Substitutions in a nanobody against a Nif11 domain-containing protein

The target was a Nif11 domain-containing protein from Selenomonadaceae: MALDRSAVIDEVQKLVDAPSVYEGLKAKAEVFLEAVDTPQEKSAFRTLIDEIKSDVLTIDQLISFTESADGVALFGAQRAGEYNAAAKQAKEQGEDTCICPACQAGKEILANQAAIVS

The starting nanobody, numbered sequentially along its chain, was: EVQLVESGGGVVQPGGSLRLSCAASGSISRIHWWYWYRQAAGIERELIATILTRNFPAYVDSVKGRFTISRDNSENTMYLQMNSLRAEDTGLYYCAAILSPDIDSPKYWGQGTLVTVSS

Folding the sequences together gives this model.
């Protein structure tokens, strides 16, 4: 379902409010929210988009990490296997992005960026 | 050439806190994964924390709840906030980074910063 401009702004607010959001991402999201309805809105949004692309973990990256020696060392073999299975199941259901709140909000913003910069 | 430099180590009493930094410099397009390792005397380096993306930290059980990893991509810097330090946390703390999306790529390593927890 495509989001309109108002809904995208709401997703940016969800990103700001996410419990684990990186402070640099939050700061750029806040700059965009302050720039809404100003001449700087679109440039602030493009800056936010570039940051989101750097911060969102893909489902394939999560799968790769939980299969890797580093993932096994960090989580232990059983837990890494459980995370790997959950990530693969989400991918089979069409998910391309890590399921945490910040990554999911970022995904929605990326998918609907035309509502702001079109 | 990429260089990683740790700082913030020192001597602290049990129960104390330290904040480590790892600054990356050189020709860096993107750091995809950052890690903290530690090495006690006579023991191999052990992975203790990673930050998969800036929003997705992860830890081994022995440091969960006491240590917090974070990253600041605008300064190419990673941090480790260490609270409730114990004598067993004493060791040389290294940062490591992978600069490509391929997790099996070679890591770049820092030189280490010493943390001593003693009364």
């Amino acid at each position: 379902m495509a989001l309109d401009r108002s809904a995208v702004i709401d997703e940016v607010q969800k990103l700001v409010d996410a419990p684990s959001v990186y402070e640099g991402l939050k700061a750029k999201a806040e700059v965009f929210l302050e720039a809404v309805d100003t001449p700087q809105e679109k440039s602030a949004f493009r800056t936010l988009i570039d940051e989101i692309k750097s911060d969102v973990l893909t489902i394939d990256q999560l799968i790769s990490f939980t299969e890797s020696a580093d993932g096994v060392a960090l989580f232990g073999a059983q837990r890494a296997g459980e995370y790997n299975a959950a990530a693969k199941q989400a991918k089979e259901q069409g998910e391309d992005t890590c399921i945490c709140p910040a990554c999911q909000a970022g995904k929605e913003i990326l998918a609907n960026q035309a509502a702001i910069v079109s | 050439e990429v260089q990683l430099v740790e700082s913030g180590g020192g001597v602290v009493q049990p129960g104390g806190s330290l904040r480590l930094s790892c600054a990356a410099s050189g020709s860096i397009s993107r750091i995809h994964w950052w890690y903290w390792y530690r090495q006690a005397a006579g023991i191999e380096r052990e992975l203790i924390a990673t930050i998969l993306t800036r929003n997705f930290p992860a830890y081994v059980d022995s440091v969960k709840g006491r240590f917090t990893i974070s990253r600041d991509n605008s300064e190419n810097t990673m941090y480790l906030q260490m609270n409730s330090l114990r004598a067993e946390d004493t060791g040389l703390y290294y940062c490591a980074a992978i600069l490509s999306p391929d997790i099996d790529s070679p890591k770049y390593w820092g030189q280490g910063t010493l943390v001593t927890v003693s009364s």

Every structure and outcome here was computed, with no binding measurement behind it.

1. The first trial changed the binder's threonine 53 to lysine, isoleucine 103 to histidine and lysine 107 to arginine. Thr53, in CDR2, had hydrogen-bonded to the backbone of target Asp55 and touched Leu57. In CDR3, Ile103 had rested on target Ser64, Phe65 and Ser68, and Lys107 had formed a salt bridge with Asp70. Upon these substitutions, the complex was predicted to form less readily, so the starting design remained the parent, the best design so far. No reliable binding pose emerged to show which change was responsible.

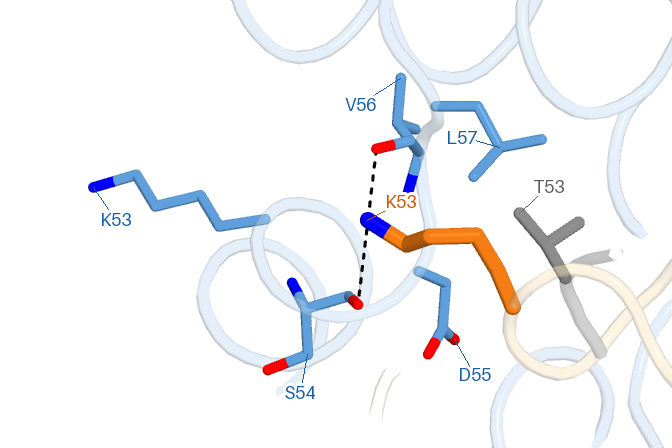
Threonine 53 to lysine is shown near target Asp55 and Leu57, with the old side chain gray, the new one orange and target residues blue. The close-ups each come from a single predicted structure, whose polar contacts are dashed; a bond that most other predictions lack is treated as absent in the text.

2. Threonine 50, a CDR2 residue lying against target Phe65 and Leu74, was changed to leucine. When modeled, this appeared to impair binding, and the parent stayed. The binder could not be placed with confidence. Leucine suits hydrophobic neighbors chemically, so its extra size may have been the difficulty.

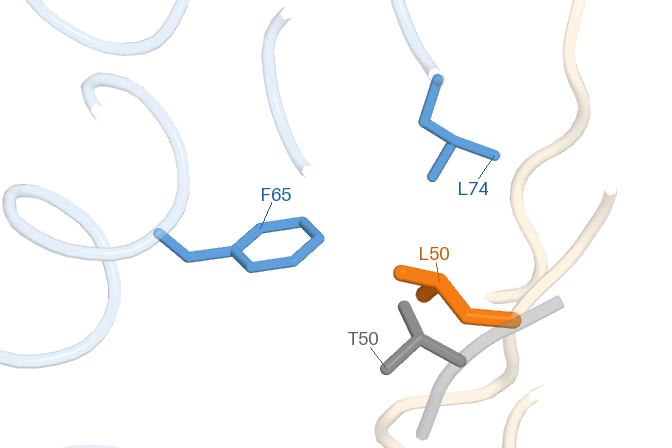
Threonine 50 to leucine is shown beside target Phe65 and Leu74.

3. The binder was altered by arginine 30 to asparagine, asparagine 55 to serine and aspartate 104 to asparagine. Arg30 in CDR1 had grazed target Ser54, and Asp104 in CDR3 had no lasting contact. Asn55 in CDR2 had touched target Val21 and Tyr22, hydrogen-bonding to the latter's backbone. The predicted grip stayed about as it was, and the parent was kept. Ser55 only brushed target Ser20, Tyr22, Leu25 and Asp55, and neither new asparagine found a steady partner. Apparently none of the three original side chains was essential.

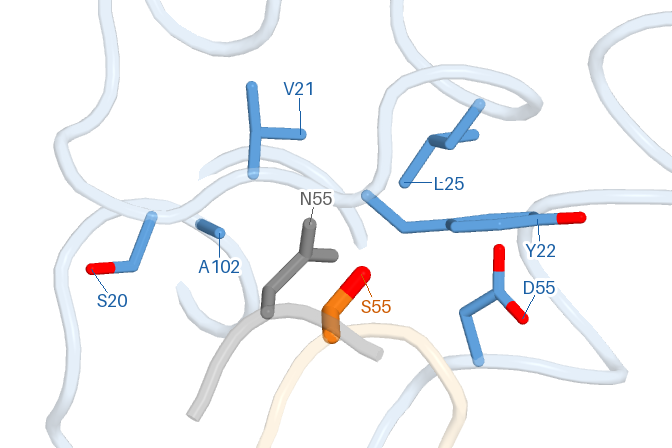
Asparagine 55 to serine is shown among target Ser20, Val21, Tyr22, Leu25 and Asp55.

4. Next came leucine 52 to histidine, alanine 58 to leucine and lysine 107 to arginine. In CDR2, Leu52 had contacted target Leu57 and Phe65, and Ala58 had touched target Phe75, while Lys107 had paired with target Asp70. With these substitutions, the binder was predicted to rank below the parent and was dropped. It had no dependable pose. A polar histidine between hydrophobic residues was a plausible cost, although the effects could not be separated.

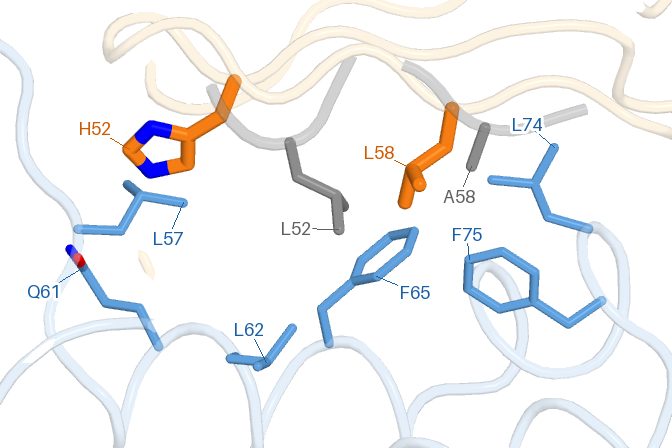
Alanine 58 to leucine and leucine 52 to histidine are shown with target Leu57, Phe65, Leu74 and Phe75.

5. This trial combined threonine 53 to leucine, arginine 54 to methionine and isoleucine 98 to tyrosine. Thr53 had bonded to the backbone of target Asp55. Its neighbor Arg54 had lain against target Tyr22 and formed salt bridges with Glu51 and Asp55, while Ile98 in CDR3 had no steady contact. The computed outcome was a binder likely looser than the parent, which was retained. No trustworthy pose resulted, but removing both a hydroxyl and a positive charge may have suited this acidic patch poorly.

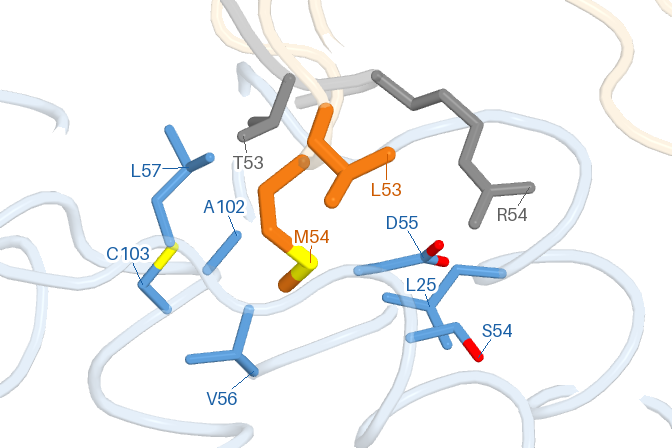
Arginine 54 to methionine and threonine 53 to leucine are shown near target Leu25, Asp55 and Leu57.

6. Here the changes were arginine 30 to glutamine, arginine 54 to histidine and asparagine 55 to isoleucine. On the target, Arg30 had brushed Ser54, Arg54 had paired with Glu51 and Asp55, and Asn55 had contacted Val21 and Tyr22. Upon substitution, the complex was predicted to form about as readily, and the parent stood. Gln30 made no steady contact. His54 settled among target Leu25, Asp55, Val56, Ala102 and Cys103, bonding to the Asp55 backbone, and Ile55 met target Cys98 and Cys100. Binder Arg71 reached target Tyr22, while Thr50 lost target Phe65 and Leu52 lost target Leu57. The new packing may have offset the lost salt bridges.

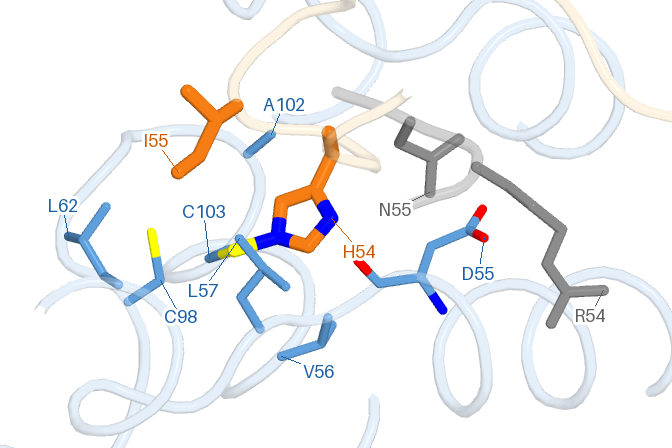
Arginine 54 to histidine and asparagine 55 to isoleucine are shown near target Asp55, Val56, Cys98, Ala102 and Cys103, with the old binder laid onto the new pose.

7. Two CDR2 substitutions followed, threonine 50 to tyrosine and tyrosine 59 to methionine. Thr50 had sat against target Phe65 and Leu74, and Tyr59 had just reached that same leucine. In the model, the pair appeared to impair binding, and neither was kept. The pose was uncertain, but the result fitted trial 2 in suggesting little room at position 50.

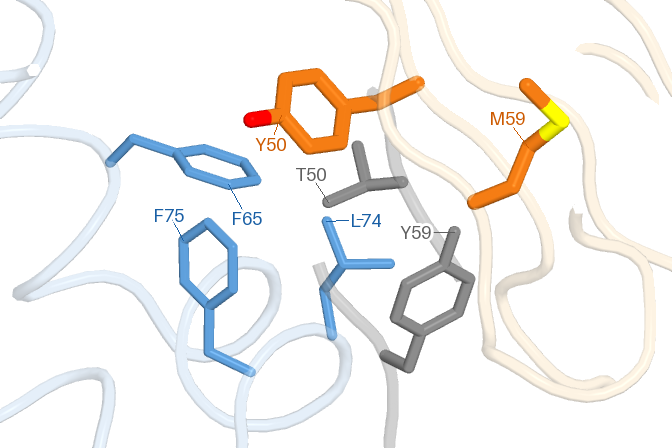
Threonine 50 to tyrosine and tyrosine 59 to methionine are shown beside target Phe65, Leu74 and Phe75.

8. The binder was altered by asparagine 55 to isoleucine alone, replacing the residue that touched target Val21 and bonded to the Tyr22 backbone. Its predicted grip was essentially unchanged, so the parent stayed. Ile55 nestled among target Leu25, Asp55, Val56, Ala102 and Cys103, a largely hydrophobic pocket suited to its side chain. Binder Ile51 gained target Tyr22 and Phe56 gained target Phe75, but Thr50 left target Phe65 and Leu74. Gains and losses may have canceled.

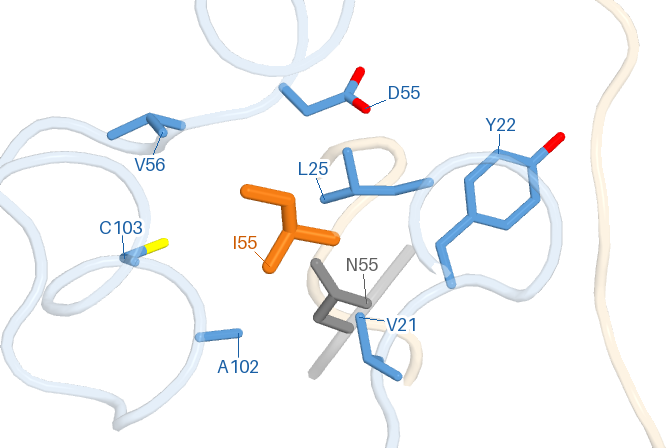
Asparagine 55 to isoleucine is shown with target Tyr22, Leu25, Val56, Ala102 and Cys103.

9. This trial made arginine 30 to tyrosine, threonine 53 to isoleucine and phenylalanine 56 to valine. Arg30 had grazed target Ser54, Thr53 had bonded to target Asp55, and Phe56 in CDR2 had leaned on target Leu57 and Cys98. With these changes, the binder was expected to rank below the parent and was set aside. No convincing pose was found. Losing either the hydroxyl or the aromatic ring could have mattered.

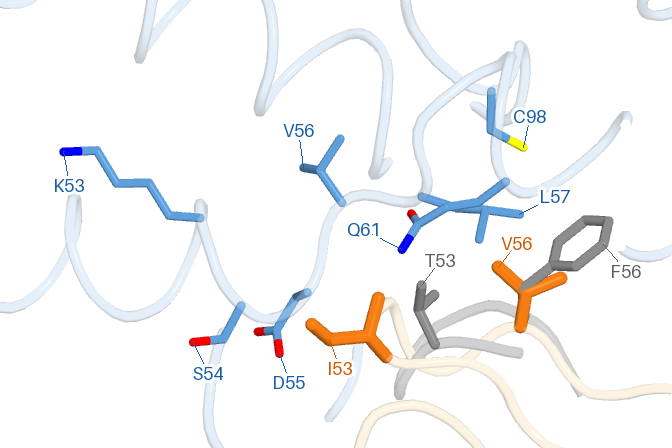
Threonine 53 to isoleucine and phenylalanine 56 to valine are shown near target Asp55, Leu57 and Cys98, with the variant laid onto the earlier design's pose.

10. Proline 57 to threonine changed a CDR2 residue with no steady target contact. The computed outcome was a binder likely tighter than the parent, and it became the new parent. Thr57 made no lasting contact either, but neighboring Phe56 gained target Phe65 and Phe75, while Ile103 lost that Phe65. Proline restricts the backbone, so replacing it may have let the loop seat Phe56 better.

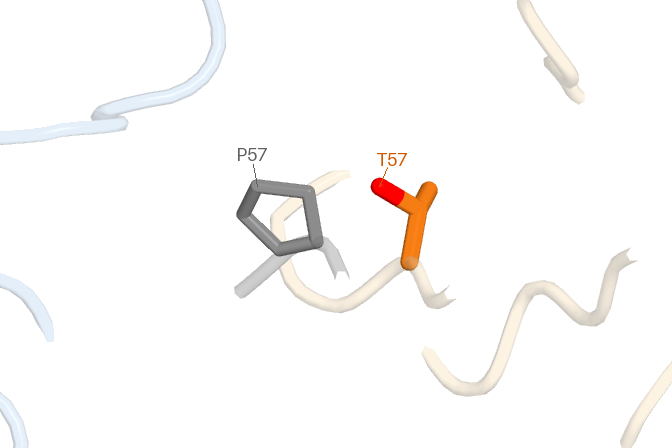
Proline 57 to threonine is shown with no target residue close enough to be drawn.

11. Isoleucine 31 to valine was paired with threonine 50 to alanine. Ile31 in CDR1 had no steady partner, whereas Thr50 had touched target Phe65 and Leu74. Upon these substitutions, the complex was predicted to form more readily, and both were carried forward. Val31 still had no steady contact, and Ala50 kept only target Phe65. The contacts did not explain the gain. Relief of crowding at position 50 would fit the leucine and tyrosine results, though Val31 may have contributed.

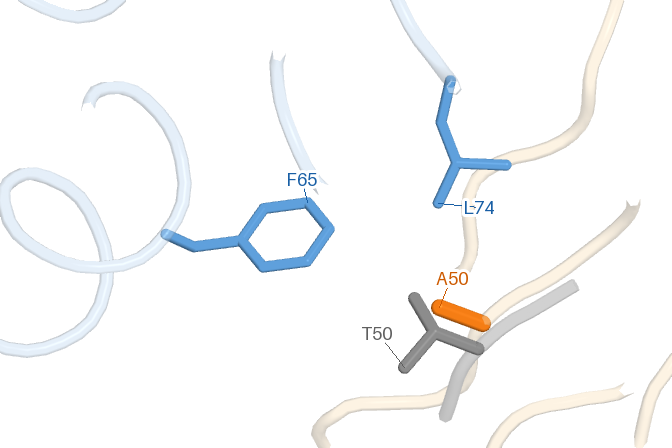
Threonine 50 to alanine is shown beside target Phe65 and Leu74.

12. Alanine 58, which by now touched target Phe65, Leu74 and Phe75, was changed to leucine on its own. When modeled, this appeared to impair binding severely, and the parent was kept. Leu58 met the same residues, and binder His32 gained target Gln61. However, Ala50 and Phe56 lost target Phe65, and framework Val60 lost target Leu74. In this parent, the larger side chain probably pushed its neighbors off the target helix.

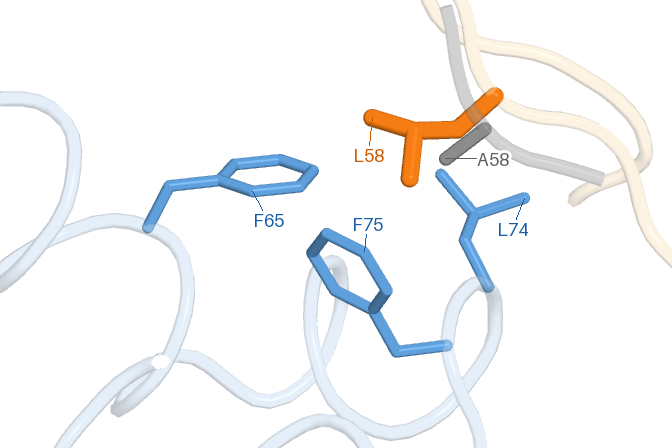
Alanine 58 to leucine is shown against target Phe65, Leu74 and Phe75.

13. The binder was altered by tryptophan 33 to tyrosine and threonine 53 to leucine. Trp33 in CDR1 had covered target Gln61 and Phe65, and Thr53 had touched target Leu57 and bonded to the Asp55 backbone. The predicted grip loosened, and both changes were discarded. Tyr33 retained only target Phe65, and Leu53 kept its neighbors without the hydrogen bond. Ala50 also lost its packing against target Phe65, as did Asn55 against target Tyr22. The smaller ring, the missing hydroxyl or both could have been responsible.

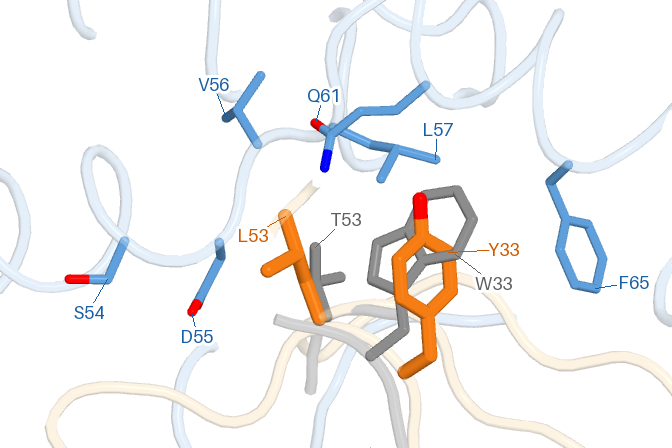
Threonine 53 to leucine and tryptophan 33 to tyrosine are shown with target Asp55, Leu57, Gln61 and Phe65.

14. Alanine 58 to tyrosine again changed the residue facing target Phe65, Leu74 and Phe75. With it, the binder was predicted to rank far below the parent, which stayed. No reliable pose remained, and the ring was probably too bulky for the space this parent offered.

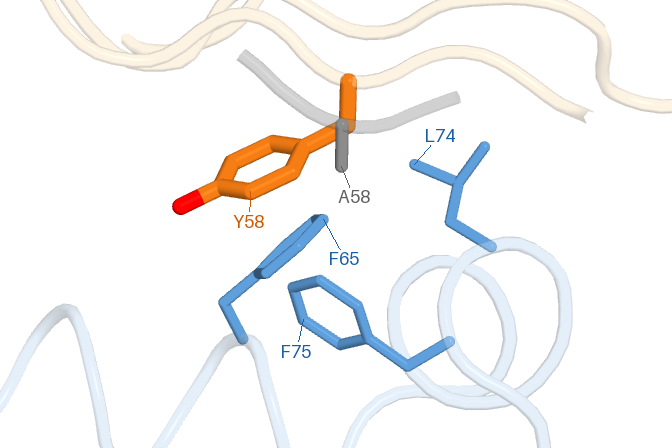
Alanine 58 to tyrosine is shown against target Phe65, Leu74 and Phe75.

15. This trial combined arginine 30 to histidine, asparagine 55 to histidine and phenylalanine 56 to methionine. Arg30 had skimmed target Ser54, Asn55 had bonded to target Tyr22, and Phe56 had spanned target Leu57, Leu62, Phe65, Phe75 and Cys98. The computed outcome was a binder likely far looser than the parent, and it was dropped. His30 had no steady partner, His55 touched target Ala102, Met56 kept only target Leu57, and Ala50 lost target Phe65. Losing the ring's broad hydrophobic contact was a likely cost, consistent with trial 9, although neither trial isolated it.

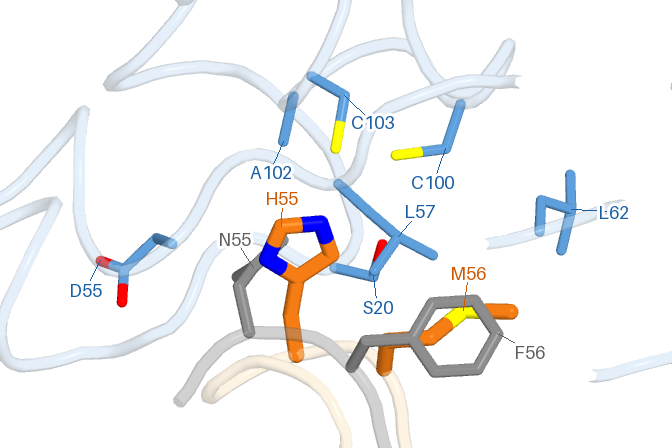
Asparagine 55 to histidine and phenylalanine 56 to methionine are shown near target Leu57, Leu62 and Ala102.

16. Histidine 32 to aspartate was combined with asparagine 55 to isoleucine and alanine 58 to leucine. His32 in CDR1 had lightly touched target Gln61, Asn55 had bonded to target Tyr22, and Ala58 had faced target Phe65, Leu74 and Phe75. Upon these substitutions, the complex was predicted to form far more readily, and all three were kept. Ile55 filled the pocket seen in trial 8 and bonded backbone to backbone with target Tyr22. Leu58 kept alanine's partners, and Asp32 had no steady contact. Binder Arg30 gained a salt bridge to target Asp55, Trp33 reached target Leu57, and Ile51 reached target Tyr22. Meanwhile Tyr35 lost its hydrogen bond to target Asp70, Ala50 left target Phe65, and Leu52 left target Leu57. Individually, Ile55 had been neutral in an earlier parent and Leu58 very unfavorable in this one, so the combination may have reseated the binder in a way that accommodated leucine. No single substitution could take the credit.

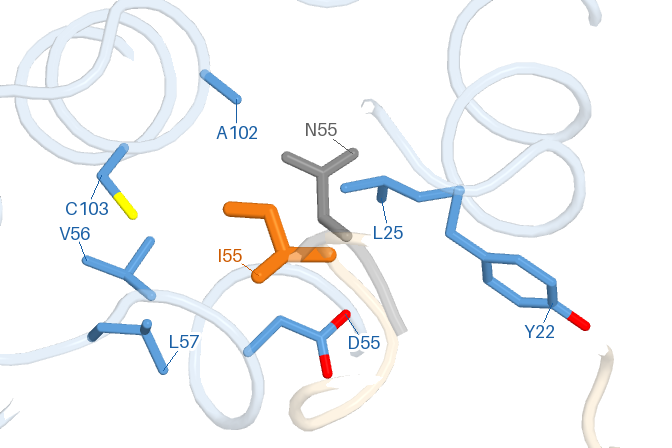
Asparagine 55 to isoleucine is shown among target Tyr22, Leu25, Asp55, Val56, Ala102 and Cys103.

The best design came from trial 16 and carried Val31, Asp32, Ala50, Ile55, Thr57 and Leu58. It was predicted to bind far better than the start, with a confidently modeled interface: EVQLVESGGGVVQPGGSLRLSCAASGSISRVDWWYWYRQAAGIERELIAAILTRIFTLYVDSVKGRFTISRDNSENTMYLQMNSLRAEDTGLYYCAAILSPDIDSPKYWGQGTLVTVSS

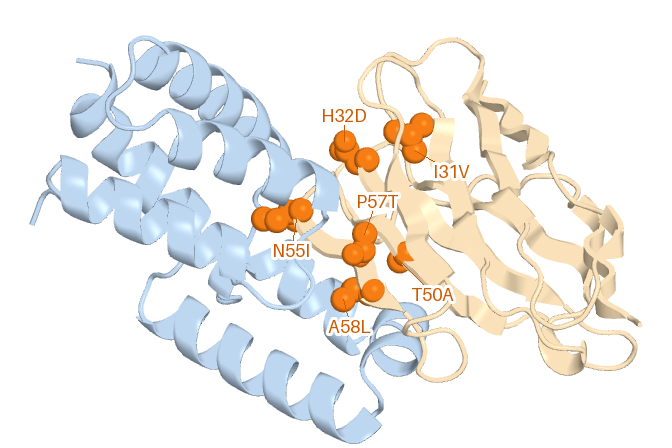
The whole final complex is shown with the target pale blue, the binder pale orange and the side chains that differ from the start as orange spheres.

For this target, the predictions favored an interface centered on the binder's CDR2. Aromatic Phe56 lay on hydrophobic surface around target Leu57, Ile55 occupied the pocket by target Leu25, and residues 55 and 57 made backbone hydrogen bonds to target Tyr22 and Ser20. Threonine was favored over proline at 57. The target's acidic Glu51 and Asp55 were met by Arg54 and Arg30, although both arginines had been replaceable earlier, and Thr53 bonded to the Asp55 backbone. Binder Trp33, Leu52, Leu58 and Ile103 covered the helical surface from target Gln61 to Phe75, while framework Tyr37 and CDR3 Lys107 engaged target Asp70.

The predictions favored keeping position 50 small and avoiding tyrosine at 58, where even leucine was favored only alongside Asp32 and Ile55. Every variant that gave up Trp33, Leu52, Thr53 or Phe56 was predicted to bind worse, though always with other changes present. The favored pattern was therefore large aromatic rings at 33 and 56, a hydrophobic side chain at 52 and a small hydrogen-bond donor at 53, with positions 32, 55 and 58 judged together.